The target is the beta subunit of an aromatic-ring-hydroxylating dioxygenase from Gammaproteobacteria.

Target sequence: MNQAQAEAFLFREVRLLDQRKFRDWRQLLTDDAIYWVPNGDADGDPQLHCSIVYATPSMVEDRLDRAESPFYWVGDPPIRSVHTVSNVLLERADGDSADIACNRVIYLYRENDQRRDQVLEVLPAQCEYRLQRHGDQWRIAHKKVALLNSDGLVPLLPPII

The starting binder is a helical minibinder of 63 residues: MSKEEREDAEMRERFRKVMAEAREKGLSLDEAYEKFKEAAKPFAQNPLMWQLIDLYIGLLAAQ

Computed backbone of the complex, before any changes:
Amino acid sequence: MNQAQAEAFLFREVRLLDQRKFRDWRQLLTDDAIYWVPNGDADGDPQLHCSIVYATPSMVEDRLDRAESPFYWVGDPPIRSVHTVSNVLLERADGDSADIACNRVIYLYRENDQRRDQVLEVLPAQCEYRLQRHGDQWRIAHKKVALLNSDGLVPLLPPII
Amino acid sequence: MSKEEREDAEMRERFRKVMAEAREKGLSLDEAYEKFKEAAKPFAQNPLMWQLIDLYIGLLAAQ
Repeated sequence: MNQAQAEAFLFREVRLLDQRKFRDWRQLLTDDAIYWVPNGDADGDPQLHCSIVYATPSMVEDRLDRAESPFYWVGDPPIRSVHTVSNVLLERADGDSADIACNRVIYLYRENDQRRDQVLEVLPAQCEYRLQRHGDQWRIAHKKVALLNSDGLVPLLPPII
Repeated sequence: MSKEEREDAEMRERFRKVMAEAREKGLSLDEAYEKFKEAAKPFAQNPLMWQLIDLYIGLLAAQ
């Protein structure tokens, strides 16, 4: 994998998220993948890792099932998003794996909240990816999204960010 | 103690037991997750249940 391929992968990934194609995104995961959104508040104990999300692929599927259930209507109206991806660093690559770091800014908007100021939420994040080559495709073995404000007030999030 | 506070305490007690079992038996994260969901069944209507499951999965993974 080269720098241009790393950027193209990340741009395709976030486009799936912004199009709300979360099942297509799930297909990017390897069988043993980890999707991790840490909570930054481990209050003086480095052994305690609080997480907003820590999920295997089957836990991701379960999360998507819950988000799509008509009986657990949490994200109505839907949360719209725009991701920007910047500062893409291909930190390590060989023929079969790649480590990528990047920054993201995630803009979130809830439609039809007319009783409040229509707040655009802005979530800067530092992201880390480990990709594995599966044939002629690259898949996500590890995705970490470290929100800048992870230890503060985090708004309602889409199922995957 | 409110109903919510009693349920939170009971969930945490059940989840601590699941985490101890998972560590003792070397359960995978997926195996532990299924046990957390089973332990959480009485609390299906509690809005904090899934947040607490996520917390305990993260704690188990950190070991």

The site on the target spans strand residues such as W36 and Y54, a loop that includes L48 through S51, and a helix carrying S58, M59, D62, R63 and R66. The binder meets it with its second and third helices. All structures and binding effects here are computed rather than measured, and they could be mistaken. Mutations always refer to the binder.

## Variant 1: G58K, L59I, A61M

Making G58K, L59I and A61M in the binder's third helix is predicted to strongly disfavor binding. Originally, G58 and L59 only graze the target near its H49, while A61 rests against its Y54. The variant has no reliable placement on the target. Lysine and methionine may be too long for spots that held tiny residues, and the starting design stays in place.

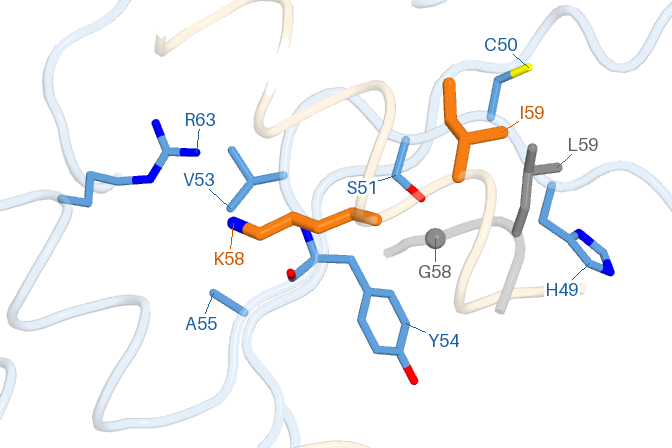
L59I and G58K overlaid on the earlier pose near target H49, C50 and Y54, with old side chains gray, new ones orange and target residues blue. Throughout, dashed lines are the polar contacts of just the one model drawn; a bond that most other predictions lack is treated as absent in the text.

## Variant 2: L29Y, D30E, L59E

If L29Y, D30E and L59E are made, the binder is expected to bind much worse. In the starting design, L29 leans on target Y54 and D30 hydrogen bonds to target T56 and S58. No dependable pose emerges for the variant. Glutamate keeps D30's charge but reaches farther, which could spoil those bonds, though the bulkier tyrosine or the new charge at 59 may matter as much.

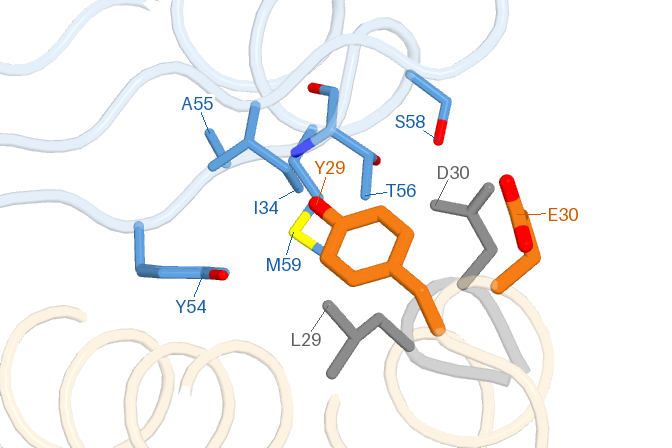
L29Y and D30E overlaid on the earlier pose, beside target Y54, T56 and S58.

## Variant 3: L55N, A62I

The modeled complex suggests that L55N with A62I tightens binding relative to the starting design. L55 simply lay against target C50. Asparagine instead hydrogen bonds to the backbone of target L48, C50 and S51, and touches H49. An amide can both donate and accept hydrogen bonds, which plausibly suits this loop's available backbone.

Position 62 trades its contact with target H49 for a faint one with W36, and binder D54 gains contact with target V53. Both mutations carry forward in the best design so far.

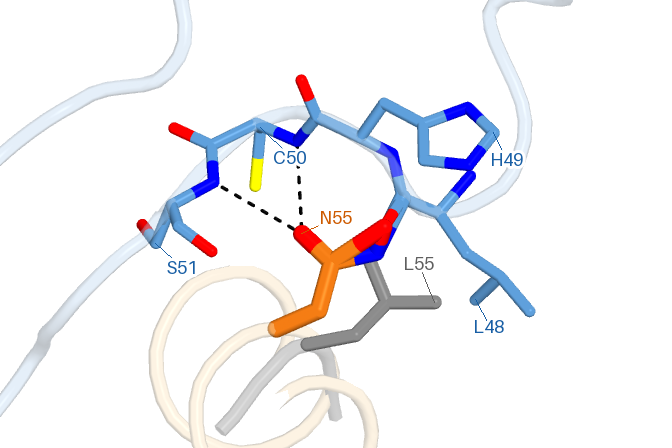
L55N beside target L48, H49, C50 and S51.

## Variant 4: D30N, G58Q

D30N and G58Q, within the binding region, are predicted to weigh heavily against binding. N30 keeps the hydrogen bond to target T56 but loses the one to S58. Q58 adds a hydrogen bond to target S51 and rests on Y54, both of which glycine hardly reached. New contacts are therefore no guarantee of improvement. Losing the charge at 30 or crowding position 58 may outweigh them.

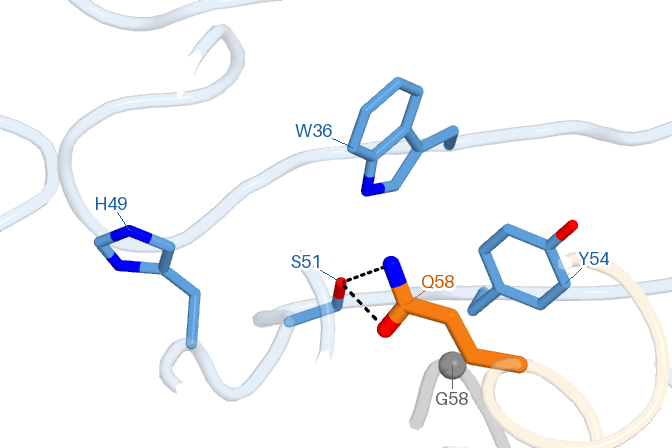
G58Q among target W36, H49, S51 and Y54.

## Variant 5: R12I, L29P, K37Q

With R12I, L29P and K37Q, the binder is expected to bind far more weakly. In the best design so far, R12 has no lasting target contact, L29 sits against target T56, and K37 forms a salt bridge with target D62. The variant's position is uncertain. Neutral glutamine cannot supply that salt bridge, and proline may distort the second helix.

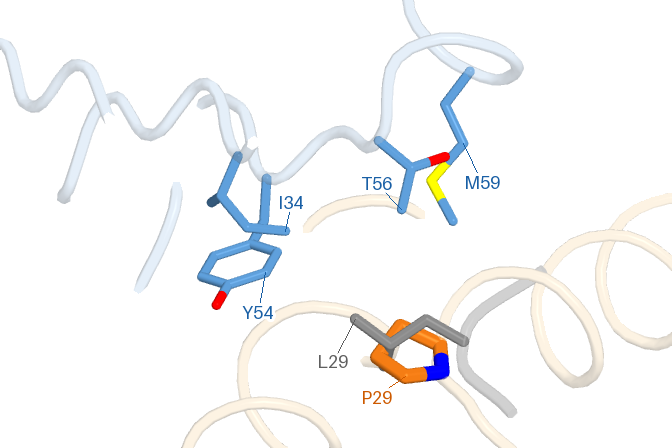
L29P overlaid on the earlier pose, near target I34, Y54 and T56.

## Variant 6: R12Y, Y33D, Y56W

Modeling suggests that R12Y, Y33D and Y56W loosen binding greatly, leaving no trustworthy pose. Binder R12 and Y56 had no consistent target contacts, but Y33 lay against target M59 and D62 and hydrogen bonded to D62 and R66. Aspartate removes the ring and puts a negative charge near the acidic D62, making it the likeliest cause.

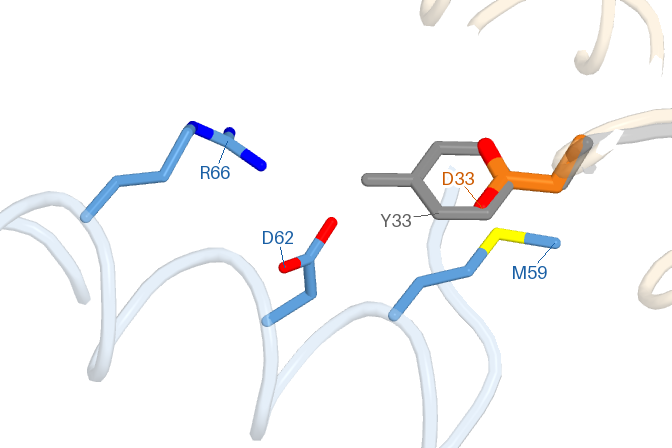
Y33D overlaid on the earlier pose, facing target M59, D62 and R66.

## Variant 7: W50F, I57V, I62L

The combination of W50F, I57V and I62L in the third helix is predicted to favor binding. F50 lies against target R66 as tryptophan did, and the smaller V57 keeps target M59 while giving up Y54. Where I62 only brushed target W36, L62 settles against both W36 and Y54.

Leucine branches farther from the backbone than isoleucine, which may help it reach these rings, although the mutations are not tested separately. All three join the best design so far.

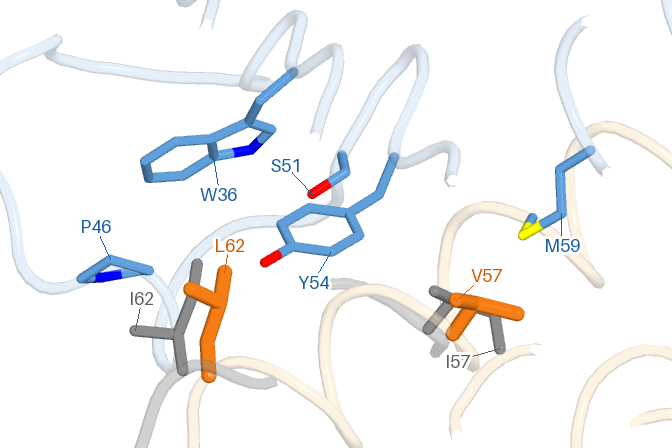
I62L and I57V with target W36, Y54 and M59.

## Variant 8: V57Y, L62F

If V57Y and L62F are introduced, binding is expected to be much poorer. Both put rings where aliphatic side chains had fitted, V57 against target M59 and L62 against target W36 and Y54. The variant finds no convincing binding position, perhaps because the added bulk holds the third helix away from the surface.

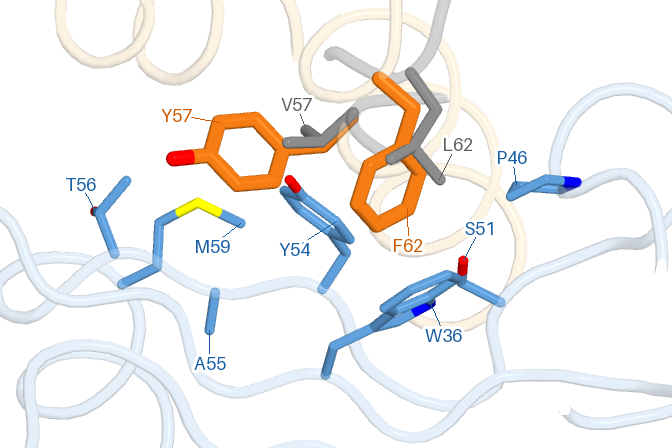
L62F and V57Y overlaid on the earlier pose, near target W36, Y54 and M59.

## Variant 9: Y33W, V57I

The model suggests that Y33W with V57I sharply weakens binding, and the pose becomes unreliable. Both positions previously touched target M59. Isoleucine was accommodated at 57 in earlier designs, so suspicion falls more on tryptophan. It is larger than tyrosine and lacks the hydroxyl suited to bonding with target D62 and R66.

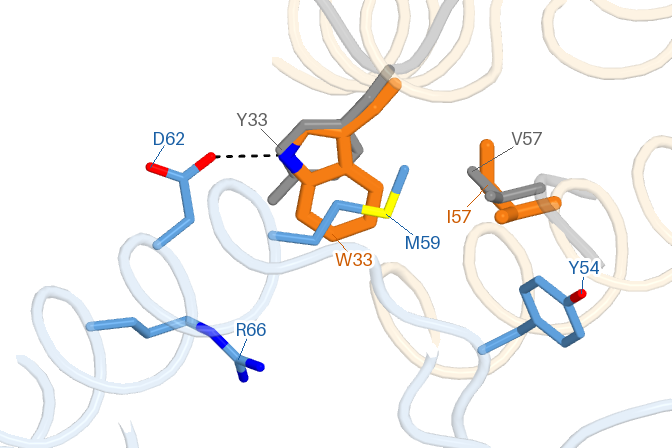
Y33W and V57I beside target Y54, M59, D62 and R66.

## Variant 10: M49D, L62F, Q63D

M49D, L62F and Q63D are predicted to strongly disfavor binding. Position 49 has no stable target contact before or after, F62 keeps leucine's contacts with target W36 and Y54, and D63 loses glutamine's contact with target Q47. These modest changes do not explain so large a drop. The added negative charges may be unwelcome at a site with several aspartates.

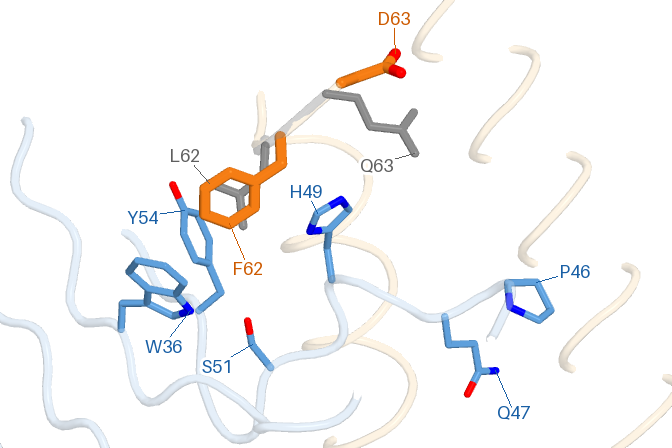
L62F and Q63D near target W36, Q47 and Y54.

## Variant 11: L29A, Q63E

If L29A and Q63E are made, the binder is expected to bind far worse. L29 had rested on target T56 and Q63 on target Q47, and the variant cannot be placed with confidence. Alanine removes most of leucine's nonpolar surface, while glutamate again adds an acid at the binder's tip. Either could contribute.

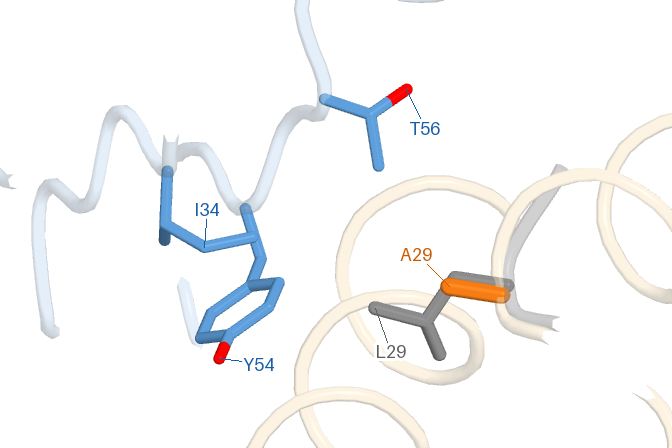
L29A overlaid on the earlier pose, near target I34, Y54 and T56.

## Variant 12: K37R, G58S

Modeling suggests that K37R and G58S loosen binding substantially, with no clear pose remaining. Arginine preserves the charge that K37 offered target D62, though in a different shape. Serine adds only a small side chain where G58 skimmed target S51 and Y54. Every replacement of G58 has come in a much poorer variant, which hints that little room is available there.

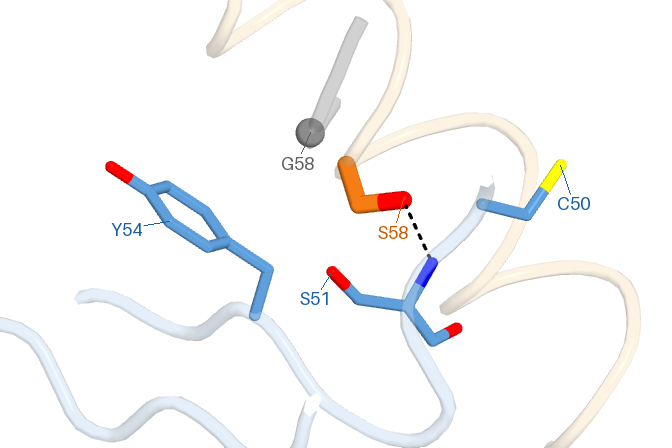
G58S beside target C50, S51 and Y54.

## Variant 13: A44R, F50L

A44R and F50L together are predicted to disfavor binding by a wide margin. Position 44, in a binder loop, has no persistent target contact with either residue, and L50 still touches target R66. The contacts leave the result unexplained. One possibility is that arginine pairs better with an aromatic face, which phenylalanine and tryptophan both provide.

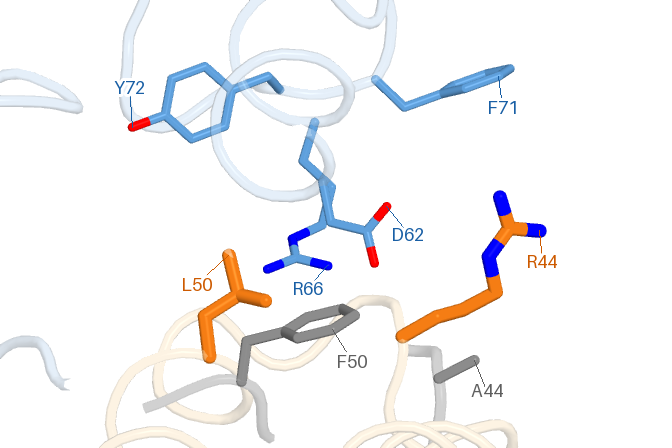
F50L and A44R, shown with target D62, R66, F71 and Y72.

## Variant 14: L59T, A61G

If L59T and A61G are made, the binder is expected to bind better. L59 only grazed target Q47 and H49, whereas threonine nestles against L48 and hydrogen bonds to the H49 backbone. G61 retains just a trace of alanine's contact with target Y54.

Elsewhere, binder R12 gains a salt bridge with target D43, Q51 bonds to the target's S51 backbone, and Y56 meets target L48. Binder Y33 loses its bond to R66, and D54 its contact with V53. The smaller residues may let the binder settle toward the target loop. Both carry forward in the best design so far.

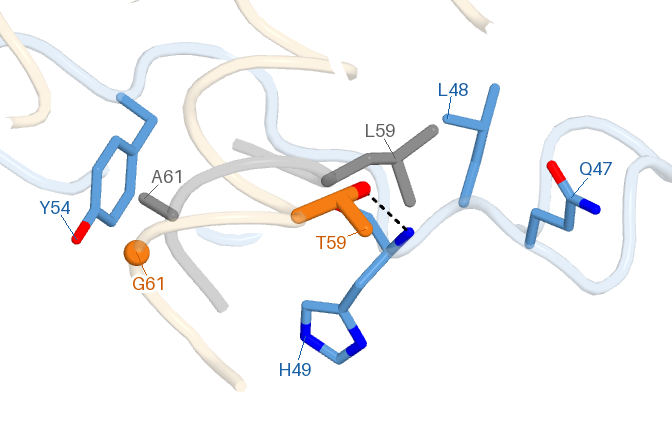
L59T and A61G with target Q47, L48, H49 and Y54.

## Variant 15: R12F, D30T, D54E

The model suggests that R12F, D30T and D54E greatly weaken binding, and it gives no reliable pose. Each alters a polar interaction: R12's salt bridge with target D43, D30's hydrogen bonds to T56 and S58, and D54's salt bridge with R63. Two mutations remove a charge and the other moves one outward, so the cause cannot be narrowed down.

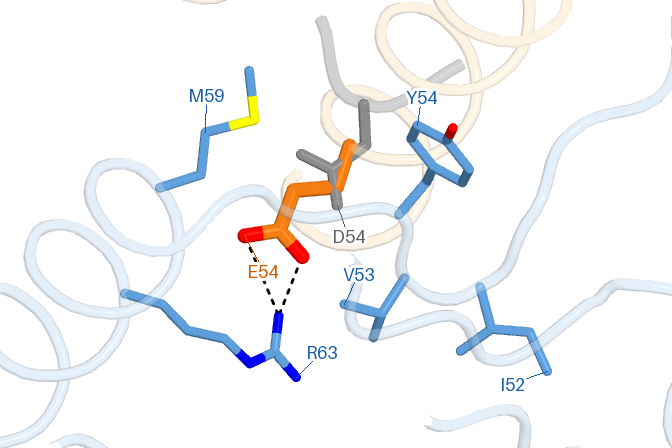
D54E near target V53, Y54, M59 and R63.

## Variant 16: L29I, D30S, Y56I

L29I, D30S and Y56I, all in the binding region, are predicted to strongly disfavor binding. Before, L29 and D30 met target T56, and Y56 lay against target L48. Afterward, the binder's placement is doubtful. Serine lacks aspartate's charge and reach, and isoleucine, branched close to the backbone, may not reproduce either the leucine or the tyrosine contact.

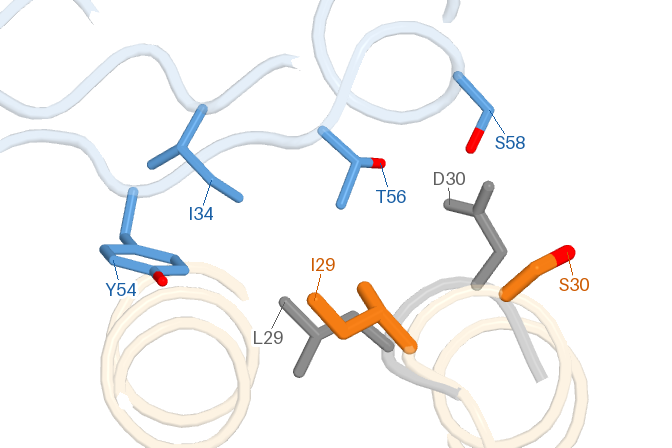
L29I and D30S overlaid on the earlier pose, near target Y54, T56 and S58.

## Variant 17: L29M, D30G, Q63R

With L29M, D30G and Q63R, the binder is expected to bind much less well, and no credible pose appears. Q63 no longer had a regular target contact to lose. Methionine changes the shape presented to target T56, and glycine removes the side chain that bonded to T56 and S58, which seems the more serious loss.

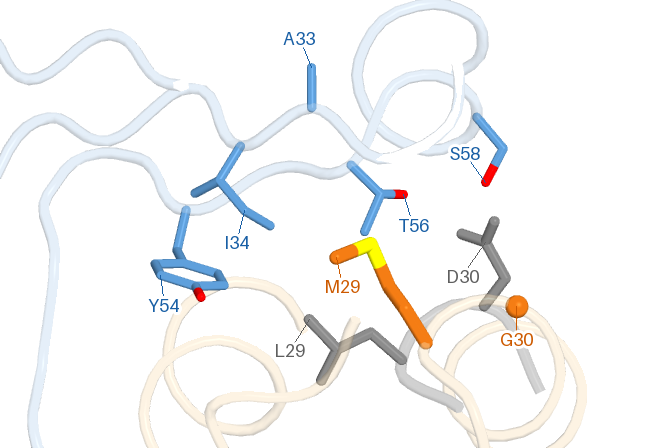
L29M and D30G overlaid on the earlier pose, beside target I34, T56 and S58.

## What the target wants

The best design overall is variant 14, which differs from the start by W50F, L55N, I57V, L59T, A61G and A62L. It is predicted to bind far better than the starting design, with a confidently modeled interface.

Final sequence: MSKEEREDAEMRERFRKVMAEAREKGLSLDEAYEKFKEAAKPFAQNPLMFQLIDNYVGTLGLQ

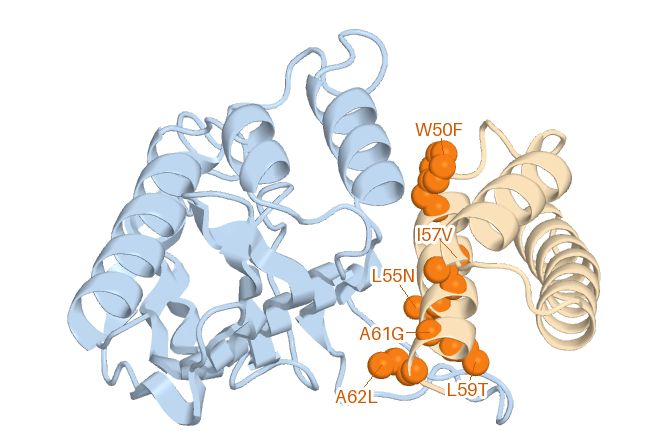
The final complex, with the target pale blue, the binder pale orange and side chains that differ from the start as orange spheres.

Along the target's L48 to S51 loop, the predictions favor polar side chains that bond to the backbone: binder Q51, N55 and T59. Nonpolar contacts surround them, with Y56 on target L48, a compact V57 on Y54 and M59, and L62 on W36, H49 and Y54. Glycine is favored at 58 and accepted at 61.

Toward the target's helix, they favor keeping L29 against T56, D30 bonded to T56 and S58, Y33 against M59 and D62, and an aromatic ring at 50 beside R66. Opposite charges complete the interface, pairing binder R12, K37 and D54 with target D43, D62 and R63.

The predictions argue against added bulk at 58, rings at 57 or 62, acids at 63, and even conservative swaps at 29, 30, 33 or 37. Because every variant combines mutations, these preferences are inferences from patterns, and no single change is shown to be responsible.